# A nanobody against the resolvase RusA

RusA is a crossover junction endodeoxyribonuclease, an enzyme that cuts four-way DNA junctions. The site considered here is a face of β-strands, bordered by a short stretch of helix and a loop.

Target sequence: MITLVLPFPPSMNTYWRNLNGRTLLSAKGRRYKSEVIAAVYEQLKKKPKPITDNVAVKVEFYPPNNIRRDMDNYFKALFDSLTTAGVWVDDSQIKRIESDWLNDNKGMVLISICEKAA

Starting nanobody (VHH): QVQLQESGGGLVQAGGSLRLSCAASGRLSDFLVLGWYRQAPGKERELVATITNYGSTNYADSVRGRFTIARDNAKNTVYLQMNSLNPEDTAVYYCNAMRRGGSSFRFIDYWGQGTQVTVSS

The two are predicted to dock like this:
């Protein structure tokens, strides 16, 4: 089981942008992805070996303030960034998600990742 | 069991500075997140600042630019430098440390007893 402390993700509405009819990563999205990669390497002390088996994840959101947010808008940036960081090969490996929205404004997300037998 | 002990609180005039310290009985590197919270009379406890085990910091909007959280692993101590204090900063300040519980998905928070900060106008 791997536990990571990561920055609070941007919503999917701000993670992407539209340019000339194409969907591209926004400046905020690029920054978030870079921050996640650095956080993963610092916490694991090495380049991760990607998990290839199916995984179960628990995601705990600590929002930075109490403005209204829809939880489901925050998974895509998180999972896409973890895929890029090499935690797993592809986010299709995620077969179970548990998630909580906490009343604590730490401004971060905690993710616990558990391998499942194939 | 981890014990946290805050120090450095007191009375200060508006515009002044204080530095809070929190000594931990365990190694700071064993905690995922260290932080400071505060509670003013009649209000809910609120986040002030956090620092992760890899050095990333976060601040409440009300203190951003005025307060700085730092950790000193050699002294096993986390600090809160508070500058440009105003009367709205008057509160009891609590040290918080969070770690992963055993092999479960659980996280465990440890709290200090608090230190009073009073900012006079």
């Amino acid at each position: 089981m791997i536990t990571l402390v990561l920055p609070f993700p941007p919503s999917m509405n701000t993670y992407w942008r539209n340019l000339n009819g194409r969907t591209l990563l926004s400046a905020k999205g690029r920054r978030y992805k870079s921050e996640v990669i650095a956080a993963v390497y610092e916490q694991l002390k090495k380049k991760p070996k990607p998990i290839t088996d199916n995984v179960a994840v628990k995601v705990e959101f600590y929002p930075p303030n109490n403005i209204r947010r829809d939880m489901d808008n925050y998974f895509k940036a998180l999972f896409d960034s973890l895929t890029t960081a090499g935690v797993w090969v592809d986010d299709s490996q995620i077969k179970r998600i548990e998630s909580d929205w906490l009343n604590d404004n730490k401004g971060m997300v905690l993710i616990s990742i558990c391998e499942k037998a194939a | 069991q981890v014990q946290l002990q805050e120090s450095g609180g007191g009375l200060v005039q508006a515009g002044g500075s204080l530095r809070l310290s929190c000594a931990a009985s365990g190694r700071l590197s064993d905690f995922l997140v260290l932080g400071w919270y505060r509670q003013a009379p009649g209000k809910e406890r609120e986040l002030v600042a956090t620092i992760t085990n890899y050095g990333s910091t976060n601040y409440a909007d009300s203190v951003r630019g005025r307060f700085t959280i730092a950790r000193d692993n050699a002294k096993n101590t986390v600090y809160l430098q508070m500058n440009s204090l105003n009367p709205e900063d008057t509160a009891v300040y609590y040290c918080n440390a969070m770690r992963r519980g055993g092999s479960s998905f659980r996280f465990i928070d440890y709290w200090g007893q608090g230190t009073q900060v009073t900012v006079s106008s």

Residues are numbered sequentially along each chain, rather than by an antibody scheme. Every structure, gain, loss and neutral effect described here is a computational estimate, not a measurement. Each candidate is built from, and compared with, the best design so far, called the working design. Edited residues always belong to the binder.

## CDR3 and the strand face

Binder S104, in CDR3, only grazes target M1. What does the much larger side chain of S104W do?

Prediction: The candidate scores about level with the starting design, which stays in place. The tryptophan finds no lasting contact, so its extra surface apparently goes unused.

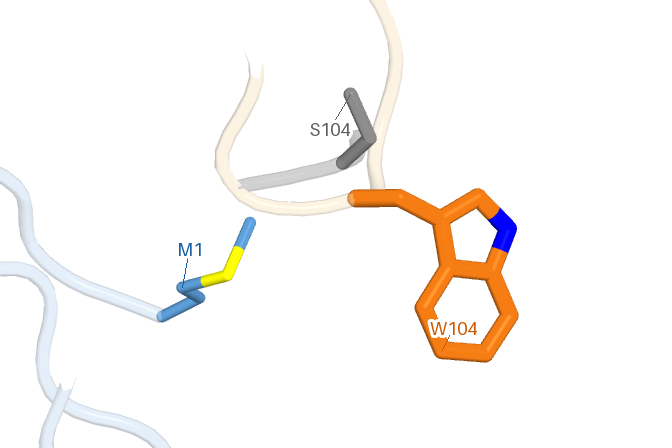
S104W beside target M1, with the old side chain in gray, the new one in orange and target residues in blue. Throughout, dashed lines are the polar contacts of just the one model drawn; some don't hold up in repeat predictions, and the text doesn't count them.

In CDR3, M98 lies against target K106 and L110, while F105 covers target M1, K58, S112 and C114. How does M98L/F105M fare?

Prediction: It is predicted to bind better and becomes the working design. L98 keeps the L110 contact. M105 retains the phenylalanine's partners, adds target V57 and makes a backbone hydrogen bond to S112. Flexible methionine may let the loop settle closer, though either edit could be responsible. Binder R106 also moves near the like-charged target K58.

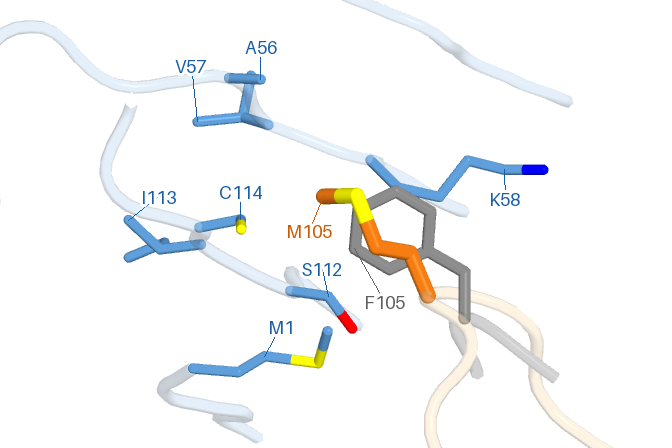
F105M among target M1, V57, K58, S112 and C114.

N58 in CDR2 hydrogen-bonds to the backbone of target K106, and R100 in CDR3 rests on target M1 and T3. What follows from N58Y/R100P?

Prediction: Predicted affinity is about the same, and neither edit is kept. P100 still meets T3, but Y58 loses the hydrogen bond and only brushes target N105 and K106. Binder V33 and N96 also lose their hold on K106.

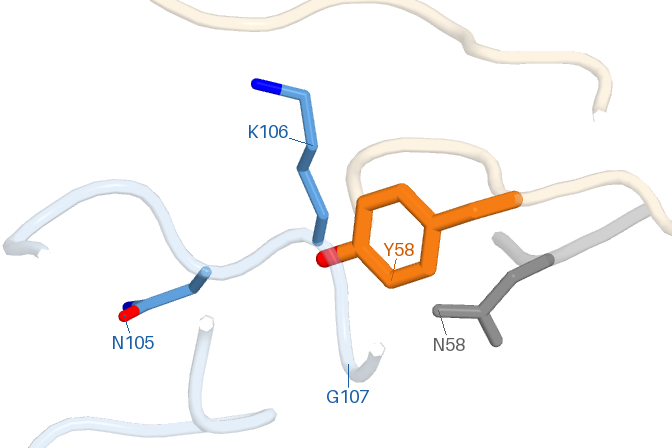
N58Y near target N105, K106 and G107.

What if R100P is made alone, replacing the arginine that touches target M1 and T3?

Prediction: This candidate scores above the working design and replaces it. Proline keeps the T3 contact, binder L32 reaches target L110, and binder R106 no longer sits near K58, although Y54 loses a hydrogen bond to target V5. Proline may stiffen CDR3 in a useful shape. The comparison suggests that N58Y cancels this gain in the previous candidate.

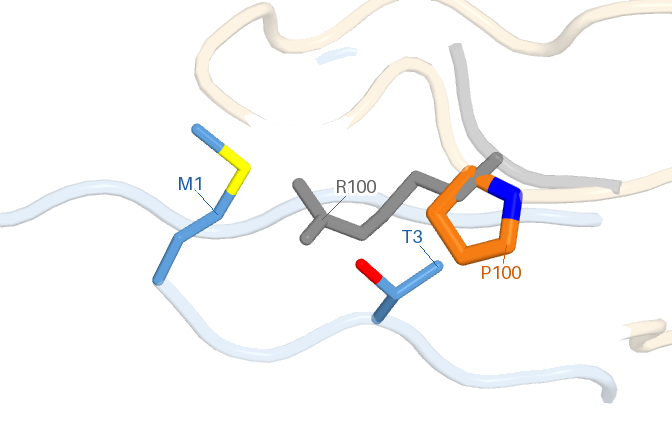
R100P beside target M1 and T3.

## CDR2 and the middle of the site

Binder T50, in CDR2, sits against target K106. What is the effect of the longer polar side chain in T50Q?

Prediction: The predicted effect is negative, so threonine stays. Glutamine bonds to the K106 backbone and reaches target M108, but binder V33 loses K106 and L32 loses L110. The new hydrogen bond seems to come at the expense of neighboring packing.

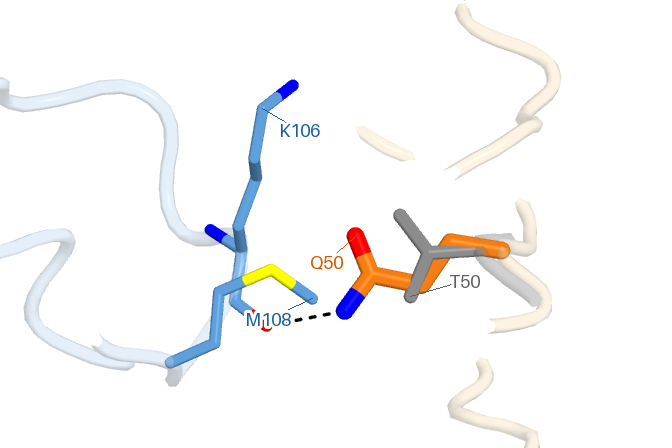
T50Q with target K106 and M108.

N53 in CDR2 touches target Q43. M105 spans target M1, A56, V57, K58, S112 and C114, with its backbone bond to S112. Where does N53V/M105F land?

Prediction: It scores below the working design and is dropped. V53 still touches Q43 and F105 covers the same residues, but the backbone bond disappears. That fits a preference for methionine at 105, though valine may share the blame.

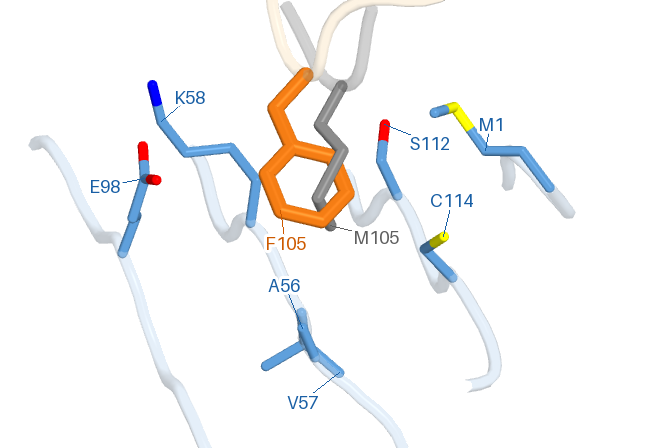
M105F among target M1, A56, V57, K58, S112 and C114.

Within CDR3, L98 contacts target K106 and L110, P100 contacts T3, and S104 grazes M1. What happens with L98F/P100S/S104E?

Prediction: Predicted affinity is far lower, and the candidate is set aside. F98 adds target Y62 and M108, but neither S100 nor E104 holds a contact, and binder M105 slips off A56 and V57. A bulky ring, the loss of proline's rigidity or the new charge could each disturb the loop.

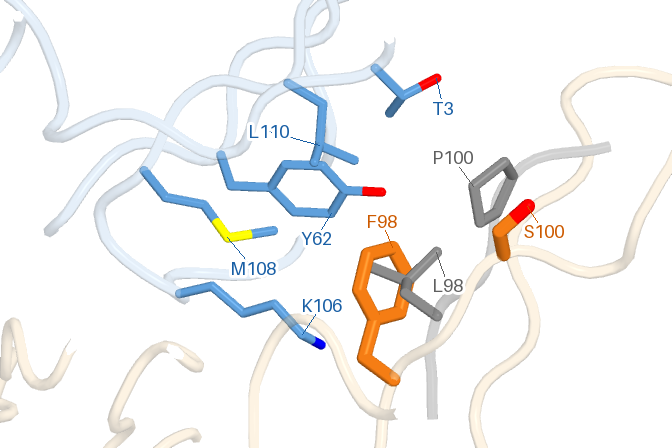
L98F and P100S with target T3, Y62, K106, M108 and L110.

Binder Y54, in CDR2, bridges target V5 on the strand and A39, E42 and Q43 on the helix. How does Y54R compare?

Prediction: It is predicted to bind far worse and is discarded. The complex cannot be modelled reliably. Arginine could in principle pair with E42, but it probably cannot replace a broad aromatic ring between strand and helix.

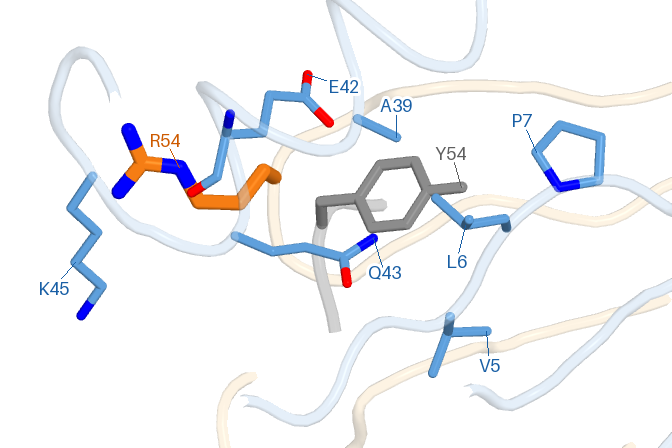
Y54R near target V5, A39, E42 and Q43.

L32 in CDR1 lies across target T3, V5 and L110. With L98 against K106 and L110, and S104 just reaching M1, what does L32P/L98I/S104R do?

Prediction: The candidate scores far below the working design, which stands. P32 keeps only V5, I98 keeps only K106, and R104 has no stable partner. Binder M105 also loses its bond to S112. Proline may distort CDR1 and leave hydrophobic surface uncovered, but the three edits cannot be separated.

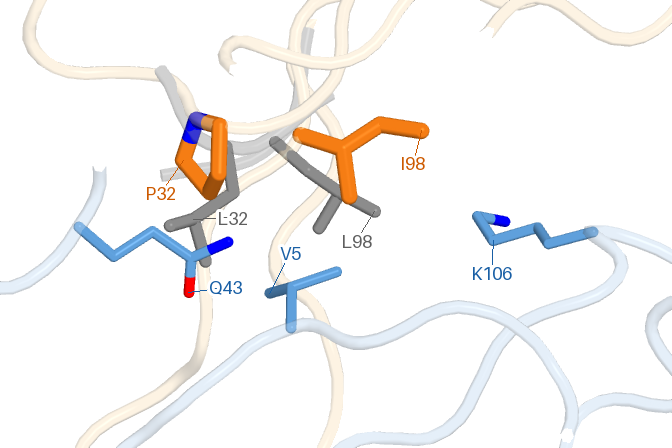
L32P and L98I with target V5, Q43 and K106, the old binder laid onto the new pose.

T52 in CDR2 touches target V5, while L98 sits by target K106 and L110. What comes of enlarging both with T52I/L98W?

Prediction: The predicted effect is strongly negative, and both edits are dropped. No trustworthy binding arrangement emerges. Crowding is plausible, since both candidates with an aromatic residue at 98 fare badly, though each carries other edits.

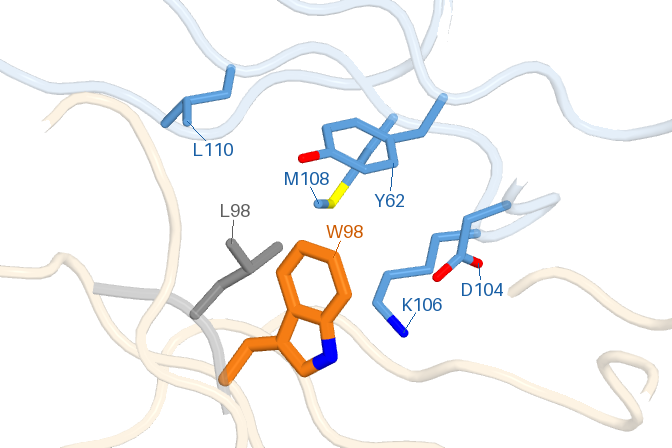
L98W near target Y62, D104, K106, M108 and L110.

## The rim and the helix

Binder N53 touches target Q43, N58 bonds to the K106 backbone, and S104 skims M1. How does N53R/N58Q/S104G perform?

Prediction: It scores about the same, leaving the working design unchanged. R53 hydrogen-bonds to Q43 and the T3 backbone, Q58 bonds to the backbone of K106 and G107, and G104 still skims M1. Extra bonds at exposed positions may gain little because they replace bonds to water.

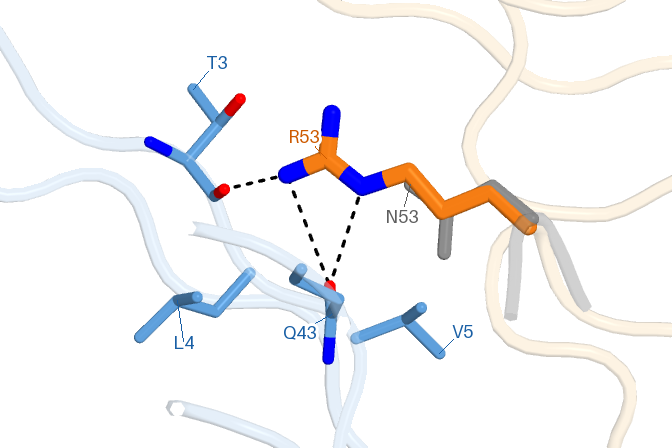
N53R with target T3, L4, V5 and Q43.

R106 in the binder's CDR3 has no persistent target contact. Does R106S make a difference?

Prediction: The predicted effect is neutral, and arginine stays. Serine only brushes target K58. The arginine has already moved away from that lysine, so there is probably little repulsion to relieve.

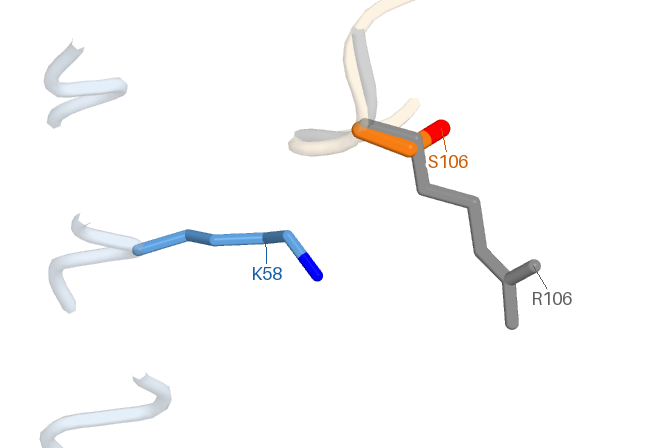
R106S beside target K58.

Binder S104 still sits at the very edge of target M1. What about S104Y?

Prediction: It is predicted to bind worse and is not kept. Tyrosine contacts target M1, A56, V57, K58 and C114, while binder M105 loses M1 and its bond to S112. Unlike the earlier tryptophan, which stays clear of the target, this ring appears to compete for its neighbor's place.

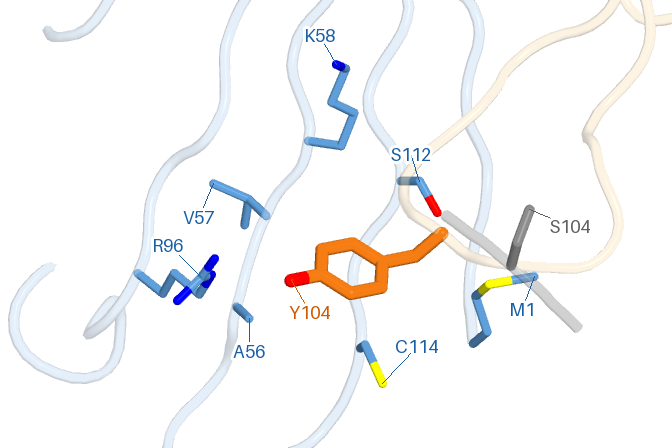
S104Y among target M1, A56, V57, K58 and C114.

Binder L32 covers target T3, V5 and L110, and Y54 links V5 to the helix. What is the result of L32F/Y54H?

Prediction: Predicted affinity is much lower, so the working design remains. F32 trades L110 for target L4. H54 touches E42 and bonds to Q43 but loses V5 and A39. Binder M105 and F107 also lose their links to S112, suggesting that one or both edits shift the whole binder.

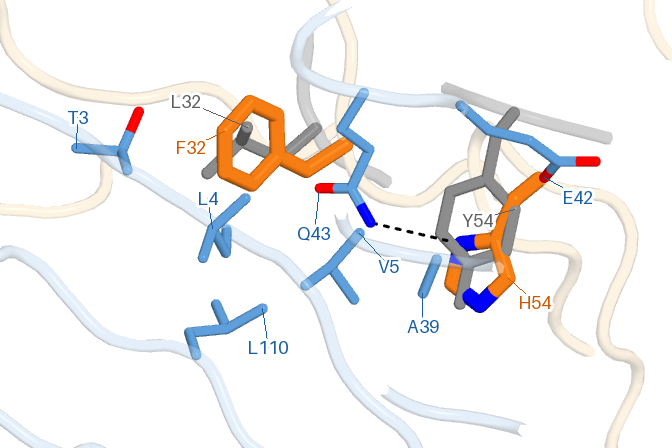
Y54H and L32F with target T3, V5, A39, E42, Q43 and L110.

I108, late in CDR3, makes no regular contact with the target. What does trimming it with I108V do?

Prediction: The candidate scores roughly level and is not adopted. Valine also stays off the target, which probably explains the lack of effect, although binder L32 loses L110.

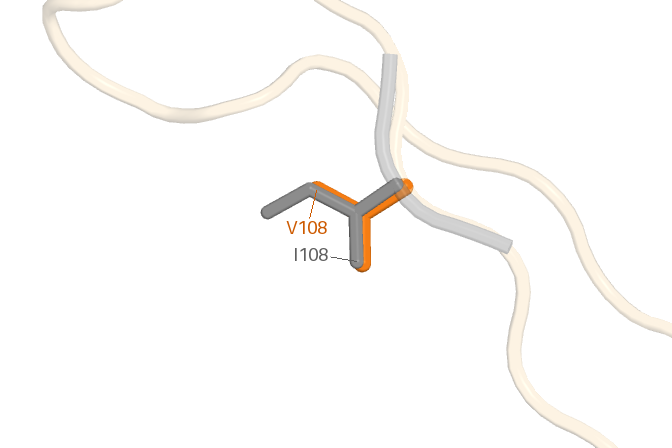
I108V, with no target residue close enough to be drawn.

## Around target K106, L110 and Q43

Binder L98 contacts target K106 and L110, while G102 and S103 in CDR3 lightly touch M1. How does L98I/G102F/S103N turn out?

Prediction: Predicted affinity is higher, and all three edits enter the working design. I98 keeps only L110, F102 and N103 have no lasting contacts, and binder L32 loses L110. These contacts do not explain the gain. Loop shape may matter, but no single edit can be credited.

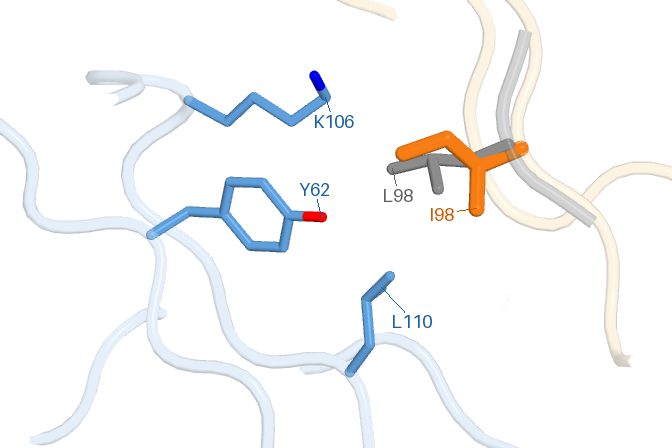
L98I near target Y62, K106 and L110.

Binder T50 still rests against target K106. What does T50Q do in this background?

Prediction: It scores below the working design and is dropped again. Glutamine once more bonds to the K106 backbone while binder V33 loses that residue, strengthening the inference that the longer side chain displaces useful packing.

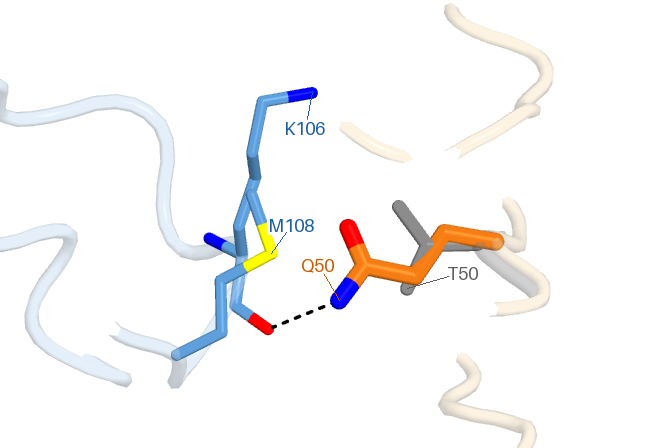
T50Q beside target K106 and M108.

Binder N53 touches target Q43, and N96, at the base of CDR3, hydrogen-bonds to target K106. What follows from N53D/N96V?

Prediction: The candidate is predicted to bind far worse and is rejected. Its placement is too uncertain to read contacts from. Valine's side chain cannot hydrogen-bond to lysine, and aspartate brings negative charge toward the helix bearing E42; either could be costly.

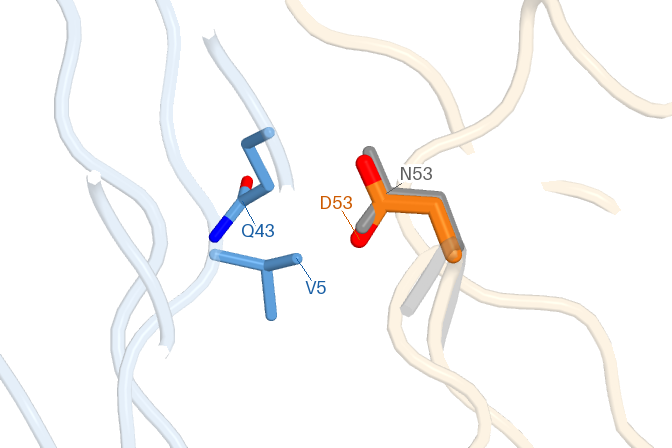
N53D near target V5 and Q43, the variant laid onto the earlier design's pose.

Binder Y54 contacts target V5, A39, E42 and Q43, while F107 in CDR3 spreads over T3, E60, L110, I111 and S112. What does Y54V/F107G do?

Prediction: The predicted effect is large and negative, and both aromatics stay. V54 reaches only E42, G107 merely grazes E60 and L110, and binder I98 loses L110. Removing both rings probably leaves much less surface buried.

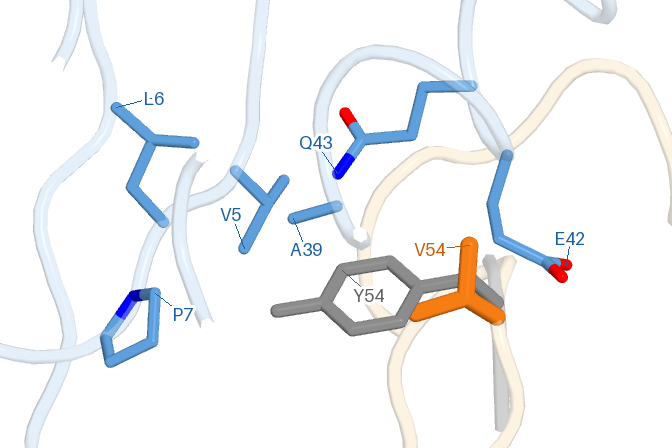
Y54V near target V5, A39, E42 and Q43.

## The whole interface

The best design carries M98I/R100P/G102F/S103N/F105M, all in CDR3. It is predicted to bind far better than the starting nanobody, and its interface is modelled with confidence.

Final sequence: QVQLQESGGGLVQAGGSLRLSCAASGRLSDFLVLGWYRQAPGKERELVATITNYGSTNYADSVRGRFTIARDNAKNTVYLQMNSLNPEDTAVYYCNAIRPGFNSMRFIDYWGQGTQVTVSS

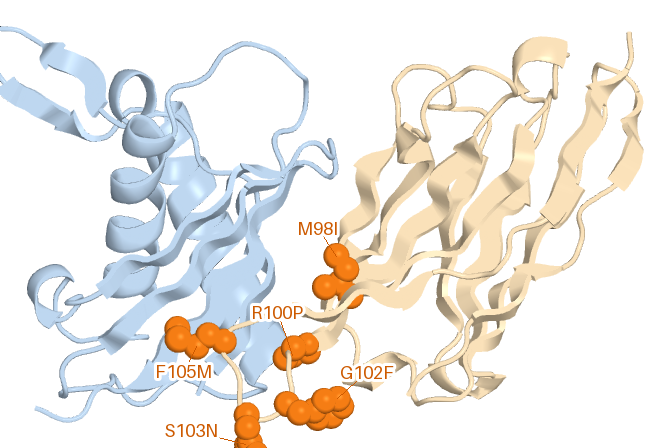
The final complex, with the target in pale blue, the binder in pale orange and side chains that differ from the start as orange spheres.

On the strand face, the predictions favor close hydrophobic packing. The preferred binder has flexible methionine at 105, lying among target M1, A56 to K58 and S112 to C114 with a backbone bond to S112. It has phenylalanine at 107, a medium aliphatic residue at 98 against target L110, and leucine at 32 against V5. Proline at 100 and tyrosine at 54, which links V5 to the helix, have support from single edits; the other preferences rest on combinations.

Around target K106, the predictions favor compact V33 and T50 on the binder, with Y37, N58 and N96 supplying hydrogen bonds. Binder positions 106 and 108 tolerate the smaller residues tried.

The predictions argue against replacing Y54, placing glutamine at 50 or tyrosine at 104, and, less certainly, putting aromatics at 98 or altering L32. On this target, a new contact tends not to pay when it displaces the packing of a neighbor.